Tuning a minibinder against a HicB-like antitoxin

The target was a HicB-like antitoxin domain-containing protein from Terriglobia, possibly just one domain of it. The site spanned strands, loops and a neighbouring helix, mixing nonpolar patches with acidic side chains.

Target sequence: MEHYQALFEPDRKAGGYVVTFPDFGYGVTQGETDEEAMDMAQDLLMLTIGDYIREGKQLPAPSRRRRAKFRCVLLPALQSAKVDLYTAFLAAGLKKAEFARRIGIPKTHIERLFSLRHHSRLDQIEAALRVLGKRLHVEVRPAA

Starting binder, 63 residues: MSELEERLDRVLSSFEGLPRESIRRSAERFAGRDLEVLVERMEEGQRRGNFRSVFSYLRRKMQ

Computed backbone of the complex, before any changes:
Amino acid sequence: MEHYQALFEPDRKAGGYVVTFPDFGYGVTQGETDEEAMDMAQDLLMLTIGDYIREGKQLPAPSRRRRAKFRCVLLPALQSAKVDLYTAFLAAGLKKAEFARRIGIPKTHIERLFSLRHHSRLDQIEAALRVLGKRLHVEVRPAA
Amino acid sequence: MSELEERLDRVLSSFEGLPRESIRRSAERFAGRDLEVLVERMEEGQRRGNFRSVFSYLRRKMQ
């Protein structure tokens, strides 16, 4: 999954940070500390992408910003894989019903695969990606 | 434009040093009672000079 950057602006009157995602154009959250603001940014990103998925919309392309107040926000690995599955599904141009049929699952289970709140099994995500001619590649990197 | 939408436009026009456009677009996804509560919190935040109640409400409603 490509990374989105959040804009972290100090709230000079109340303290802490107000966080937005320029690439989405909506969504706002706040944290009283740097660490809380990052946690809230991750939650906001999941909710915002979840809105796009529920609406069947193509995600905006991530822009690259080099100023320090723009920080990359990472989704957890499971949610990142679901976002990549959703993107591959949209690119394939299939209807959800046809996609479910090709995987061999009920249409309602497609909604679970796309839901960032639902804990899907990794082998189910891999099976869905194979129908789209894709494979999941996993890489472990040093933490910050 | 409804009375509630006019109130929203007024309070947003007074925002300084906050991401007005992102807040505006976030508010546009609300309707009915939920939007009324959001606007009331924004109006209070304007009076107090502190919008933490607004951001707490937005977070809660996006879950």

Every structure and effect here was predicted, and no binding measurements were used. Each step made changes to the best binder so far, the incumbent, and was judged against it.

The first step, Ser22→Tyr, Ser26→Ile, Phe55→Met and Arg59→Val, was predicted to be deleterious. No reliable pose emerged. Ser22 had rested on the target's Thr20, and Ser26 had hydrogen-bonded to its Gly27 backbone. Larger side chains may have crowded this close approach, though the other changes could share the blame.

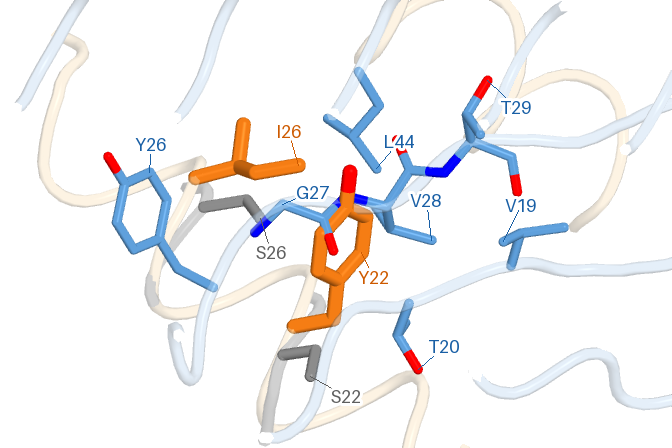
Ser22→Tyr and Ser26→Ile, laid onto the earlier pose near the target's Thr20 and Gly27, with old side chains gray, new ones orange and target residues blue. Only one of the repeated predictions is pictured each time, with dashes for its possible hydrogen bonds; the discussion ignores those that don't recur across predictions.

Leu18→Glu with Met62→Gln was predicted to be strongly beneficial, and became the incumbent. On the binder's second helix, Leu18 had only grazed the target, whereas Glu18 lay against its Leu7 and Pro22. Near the binder's end, Gln62 gave up methionine's contact with target Leu44, kept Leu47, and hydrogen-bonded to Thr48 and Asp51. An amide plausibly suited this partly polar patch, but neither change was tested alone.

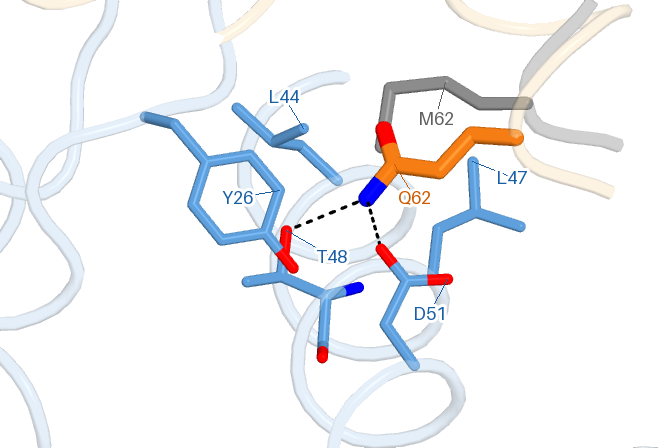
Met62→Gln beside the target's Leu44, Leu47, Thr48 and Asp51.

Ser26→Leu with Gln62→Tyr was predicted to be strongly deleterious. The binder could not be placed with confidence, perhaps because both changes put bulk where hydrogen bonds to the target had been.

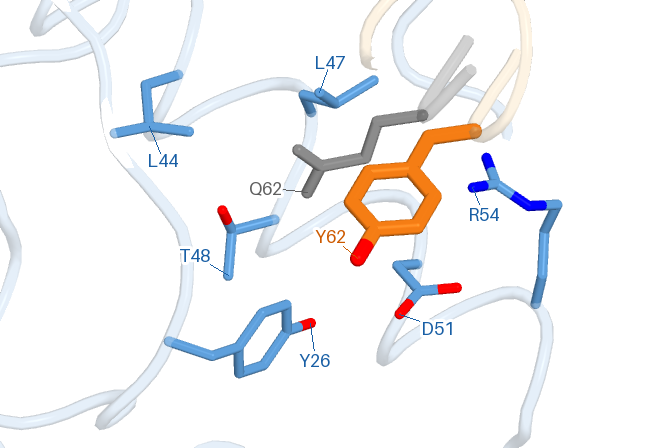
Gln62→Tyr near the target's Leu47, Thr48 and Asp51.

Glu18→Leu, Ser22→Phe, Ser26→Leu and Gln62→Leu were together predicted to be highly deleterious, again without a dependable pose. These greasy side chains could not replace the hydrogen bonds of Ser26 and Gln62, which may have outweighed any added packing.

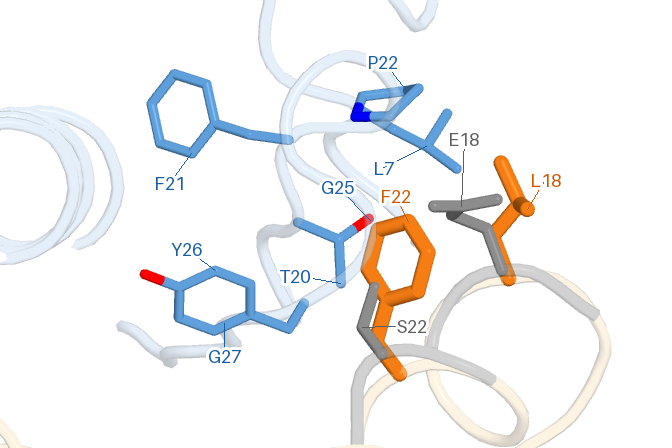
Ser22→Phe and Glu18→Leu near the target's Leu7, Thr20, Pro22 and Tyr26.

For Pro19→Asp with Ser22→Pro, the prediction was strongly deleterious, and the pose was unresolved. Pro19 had touched the target's Glu9 and Val18, so aspartate risked charge repulsion, while a new proline could have distorted the binder's helix.

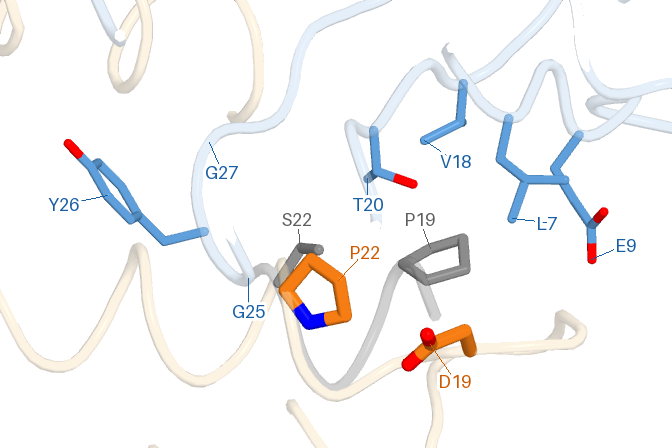
Ser22→Pro and Pro19→Asp near the target's Glu9, Val18 and Thr20.

Glu21→Arg with Arg59→Glu was predicted to be deleterious. Position 21 barely reached the target either way. Arg59, on the binder's fourth helix, had lain against target Met40 and formed a salt bridge with Asp43. Glutamate instead faced that aspartate with a like charge, the likeliest cause. The binder's Arg52 also lost its bridge to target Glu36.

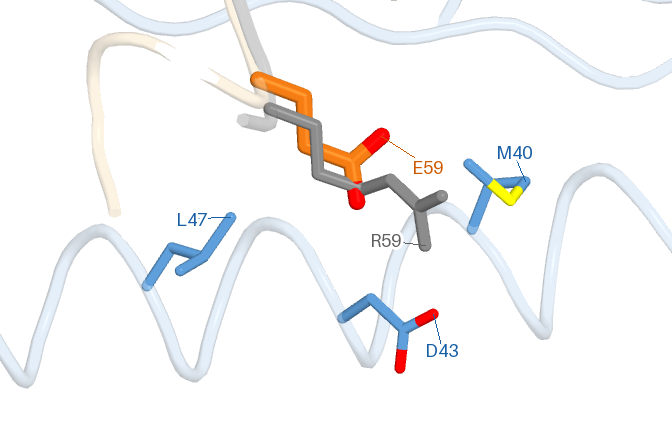
Arg59→Glu beside the target's Met40 and Asp43.

Glu21→Asn, Ser22→Ile, Gly49→Ser and Arg52→Glu were predicted to be strongly deleterious. No trustworthy pose remained. Arg52 had paired with the target's Glu32 and Glu36, making its charge reversal one suspect and the branched Ile22 another.

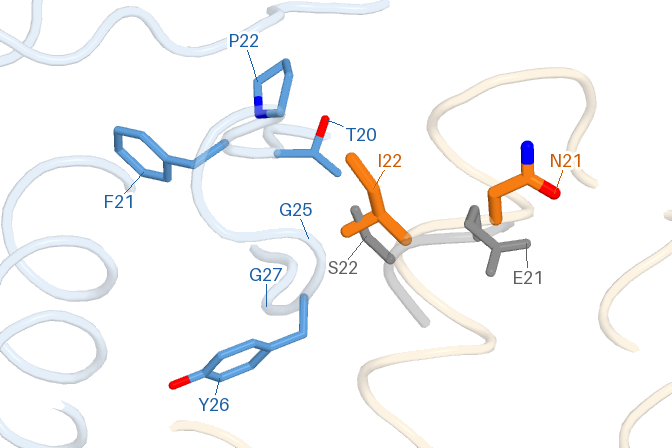
Ser22→Ile and Glu21→Asn near the target's Thr20, Gly25 and Tyr26.

Ser2→Thr, Pro19→Ile, Arg25→Gly and Arg52→Lys were predicted to be beneficial, and all were carried forward. Position 2 made no lasting contact. Ile19 kept proline's target partners, Glu9 and Val18, while Gly25 largely withdrew from the target's Gly25 and Tyr26. Lys52 kept the bridge to target Glu32 but lost Glu36 and a hydrogen bond to Gln30. These contacts did not explain the gain.

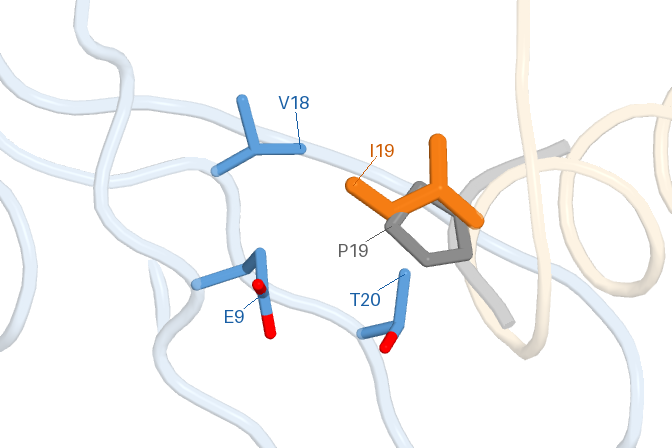
Pro19→Ile beside the target's Glu9 and Val18.

Ser22→Asn with Gln62→Met was predicted to be deleterious. Asn22 added hydrogen bonds to the target backbone at Phe21, Tyr26 and Gly27. Met62, however, traded the bonds to target Thr48 and Asp51 for packing along that helix. The trade may have cost more than asparagine supplied, or asparagine may itself have been a tight fit.

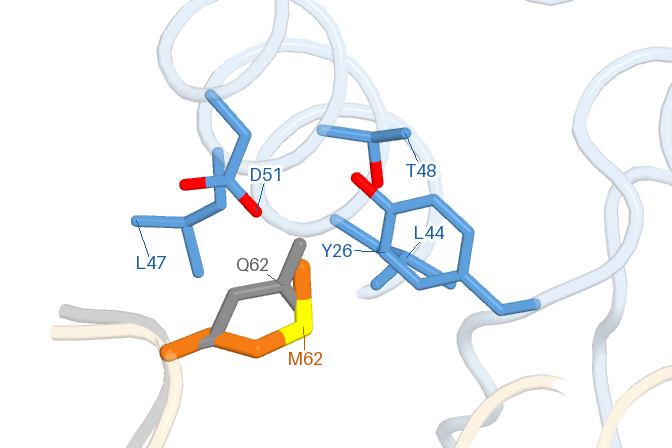
Gln62→Met beside the target's Leu44, Leu47, Thr48 and Asp51.

Another step, Glu18→Gln, Ile19→Val, Arg29→Glu and Arg59→Lys, was also predicted to be deleterious. Gln18 kept its packing, Val19 lost target Glu9, and Lys59 still paired with target Asp43. The clearest loss was at the binder's position 29, where arginine had touched the target's Tyr26 and bridged to Asp51 and Glu55. Glutamate made no steady contact, presumably repelled by those acids.

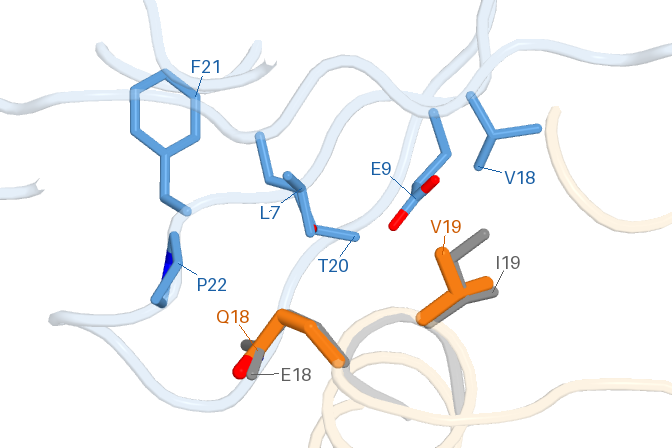
Glu18→Gln and Ile19→Val near the target's Leu7, Glu9, Val18 and Pro22.

Glu21→Tyr with Ser26→Pro was predicted to be strongly deleterious, leaving the pose uncertain. Position 21 had been peripheral, so suspicion fell on proline, which lacks serine's hydroxyl and tends to break helices.

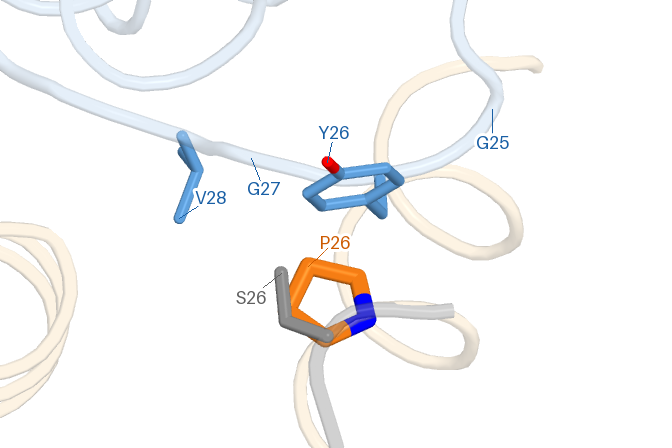
Ser26→Pro near the target's Tyr26, Gly27 and Val28.

Ile19→Ala with Gln62→Ala was likewise predicted to be highly deleterious. Ala19 only brushed the target's Val18 and Thr20, and Ala62 scarcely reached its Leu47, with the hydrogen bonds gone. The binder's Arg59 also left target Met40. Trimming both side chains apparently removed too much of the interface.

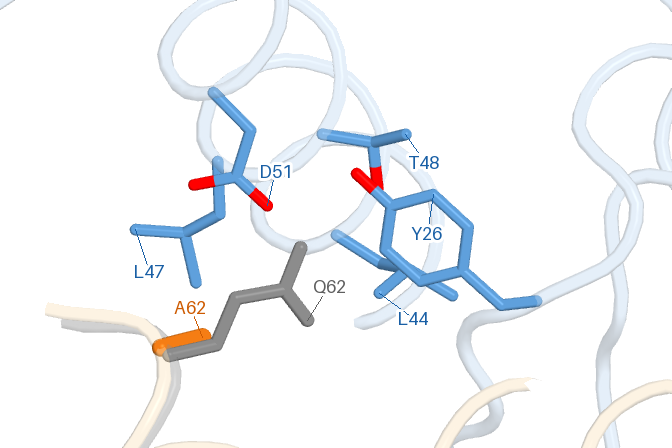
Gln62→Ala near the target's Leu47, Thr48 and Asp51.

Ser22→Gln, Ser26→Gln, Phe55→Ile and Arg59→Phe were predicted to be strongly deleterious. No convincing pose was found. Even polar replacements for the serines may have been too long, although the binder also gave up an aromatic ring over target Val28 and the charge facing Asp43.

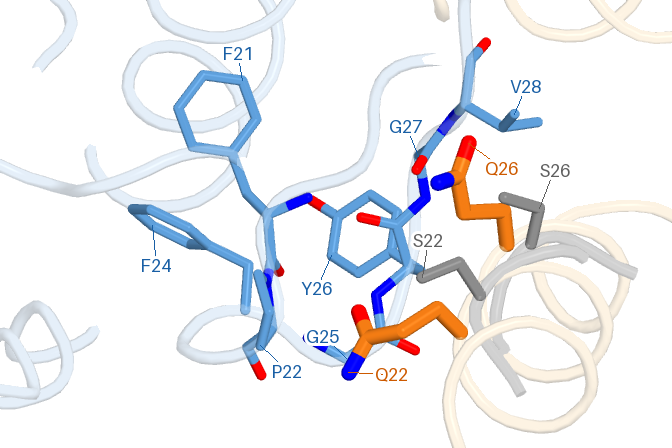
Ser26→Gln and Ser22→Gln, laid onto the earlier pose near the target's Gly25, Tyr26 and Gly27.

The prediction for Gly25→Ile with Gln63→Glu was strongly deleterious. Ile25 gained packing on the target's Gly25 and Tyr26, and Glu63 still touched its Leu47. Yet the binder's Ser22 lost target Tyr26, and Arg29 lost its bridge to target Glu55. Isoleucine may have nudged the helix away, or the added negative charge may have suited this acidic site poorly.

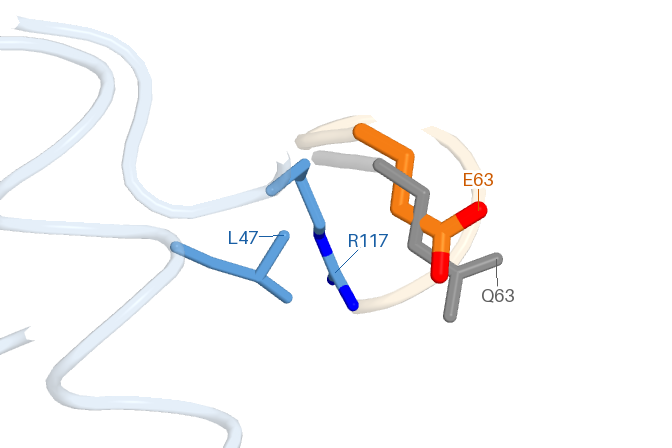
Gln63→Glu near the target's Leu47 and Arg117.

Phe55→Tyr with Ser56→Arg was predicted to be beneficial, giving a new incumbent. Tyr55 covered the same target residues as phenylalanine, Val18, Val28 and Gln30, and Arg56 just reached Gln30. Nearby, the binder's Lys52 gained a hydrogen bond to the target's Ala14 backbone and Leu58 settled on its Val28, while Gln62 and Gln63 eased off target Leu47. The fourth helix may have seated better, but the credit could not be divided.

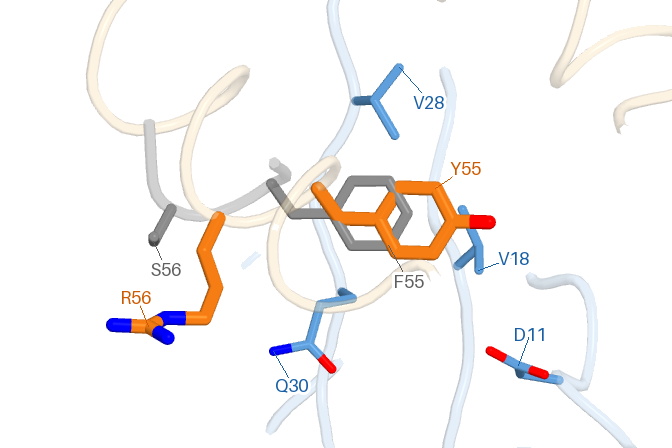
Phe55→Tyr and Ser56→Arg near the target's Val18, Val28 and Gln30.

Glu21→Arg with Ser22→Ala was predicted to be neutral, so the incumbent stayed. Arg21 hydrogen-bonded to the target's Pro22 backbone, and Ala22 kept serine's contacts with its Thr20 and Tyr26. This suggested that smallness mattered more than the hydroxyl at position 22.

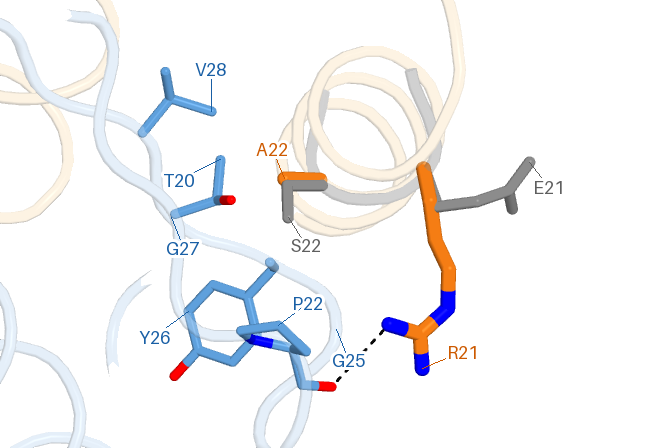
Ser22→Ala and Glu21→Arg near the target's Thr20, Pro22 and Tyr26.

Thr2→Ser, Ile19→Pro, Gly25→Arg and Lys52→Arg, all reversions, were predicted to be strongly deleterious. Pro19 kept the same partners, and Arg25 returned to the target's Gly25 and Tyr26. Arg52 held target Glu32 but lost lysine's contacts with Ala14, and the binder's Gln62 left target Tyr26. These modest shifts only partly explained so large a drop.

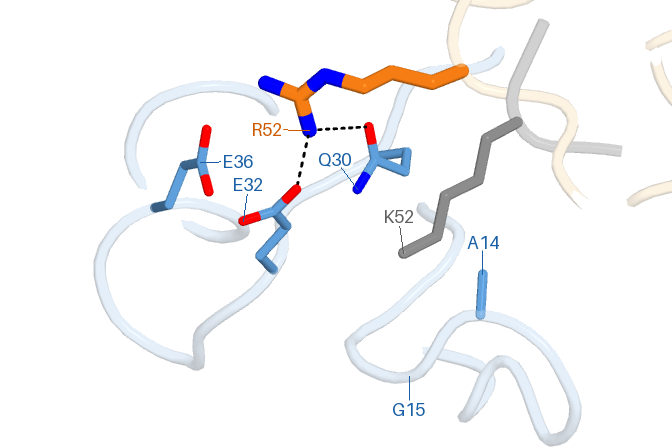
Lys52→Arg near the target's Ala14 and Glu32.

Ser22→Ala, Ile23→Leu, Leu58→Val and Gln63→Glu were predicted to be deleterious. Ala22 kept its contacts and Glu63 remained marginal. Leu23 gained the target's Val28, the shorter Val58 lost it, and the pose shifted. The binder's Phe51 moved onto target Val18 and Val28, while Lys52 lost target Ala14 and Tyr55 lost Val18. Repacking around Val28 probably unsettled the fourth helix.

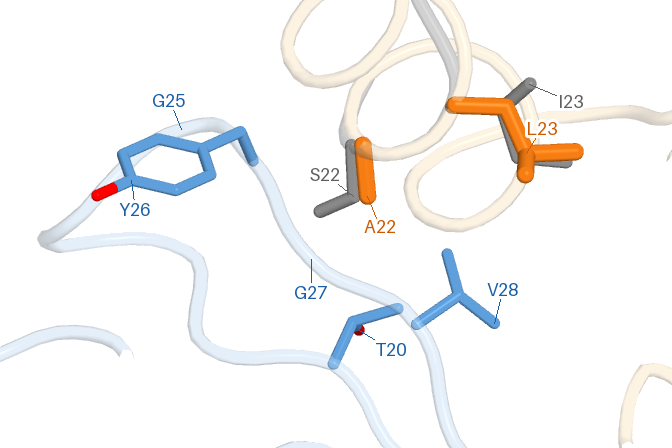
Ser22→Ala and Ile23→Leu near the target's Thr20, Tyr26 and Val28.

The best design overall was therefore the incumbent that gained Tyr55 and Arg56, also carrying Thr2, Glu18, Ile19, Gly25, Lys52 and Gln62. It was predicted to be far better than the start, with a confidently modelled interface.

Final binder: MTELEERLDRVLSSFEGEIRESIRGSAERFAGRDLEVLVERMEEGQRRGNFKSVYRYLRRKQQ

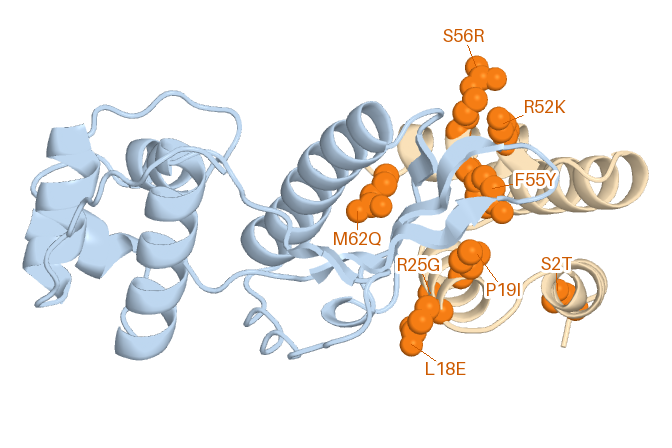
The final complex, with the target pale blue, the binder pale orange and side chains that differ from the start as orange spheres.

What did this target want? Since changes always came in groups, the lessons are inferences. On the binder's second helix, the predictions favored Glu18 against target Leu7 and Pro22, isoleucine at 19 over target Val18, and little bulk at 22, 25 and 26, with Ser26 bonding to the target's Gly27 backbone. On the fourth helix, they favored an aromatic ring at 55, best as tyrosine alongside Arg56, and leucine at 58, both covering target Val28.

Around that packing, the predictions favored positive binder charges, with Arg29 facing target Asp51 and Glu55, Lys52 facing Glu32, and Arg59 facing Asp43, plus a glutamine at 62 bonding to target Thr48 and Asp51. They disfavored acids at 29, 52 or 59, large side chains or proline at 22 and 26, and cutting 19 and 62 back to alanine.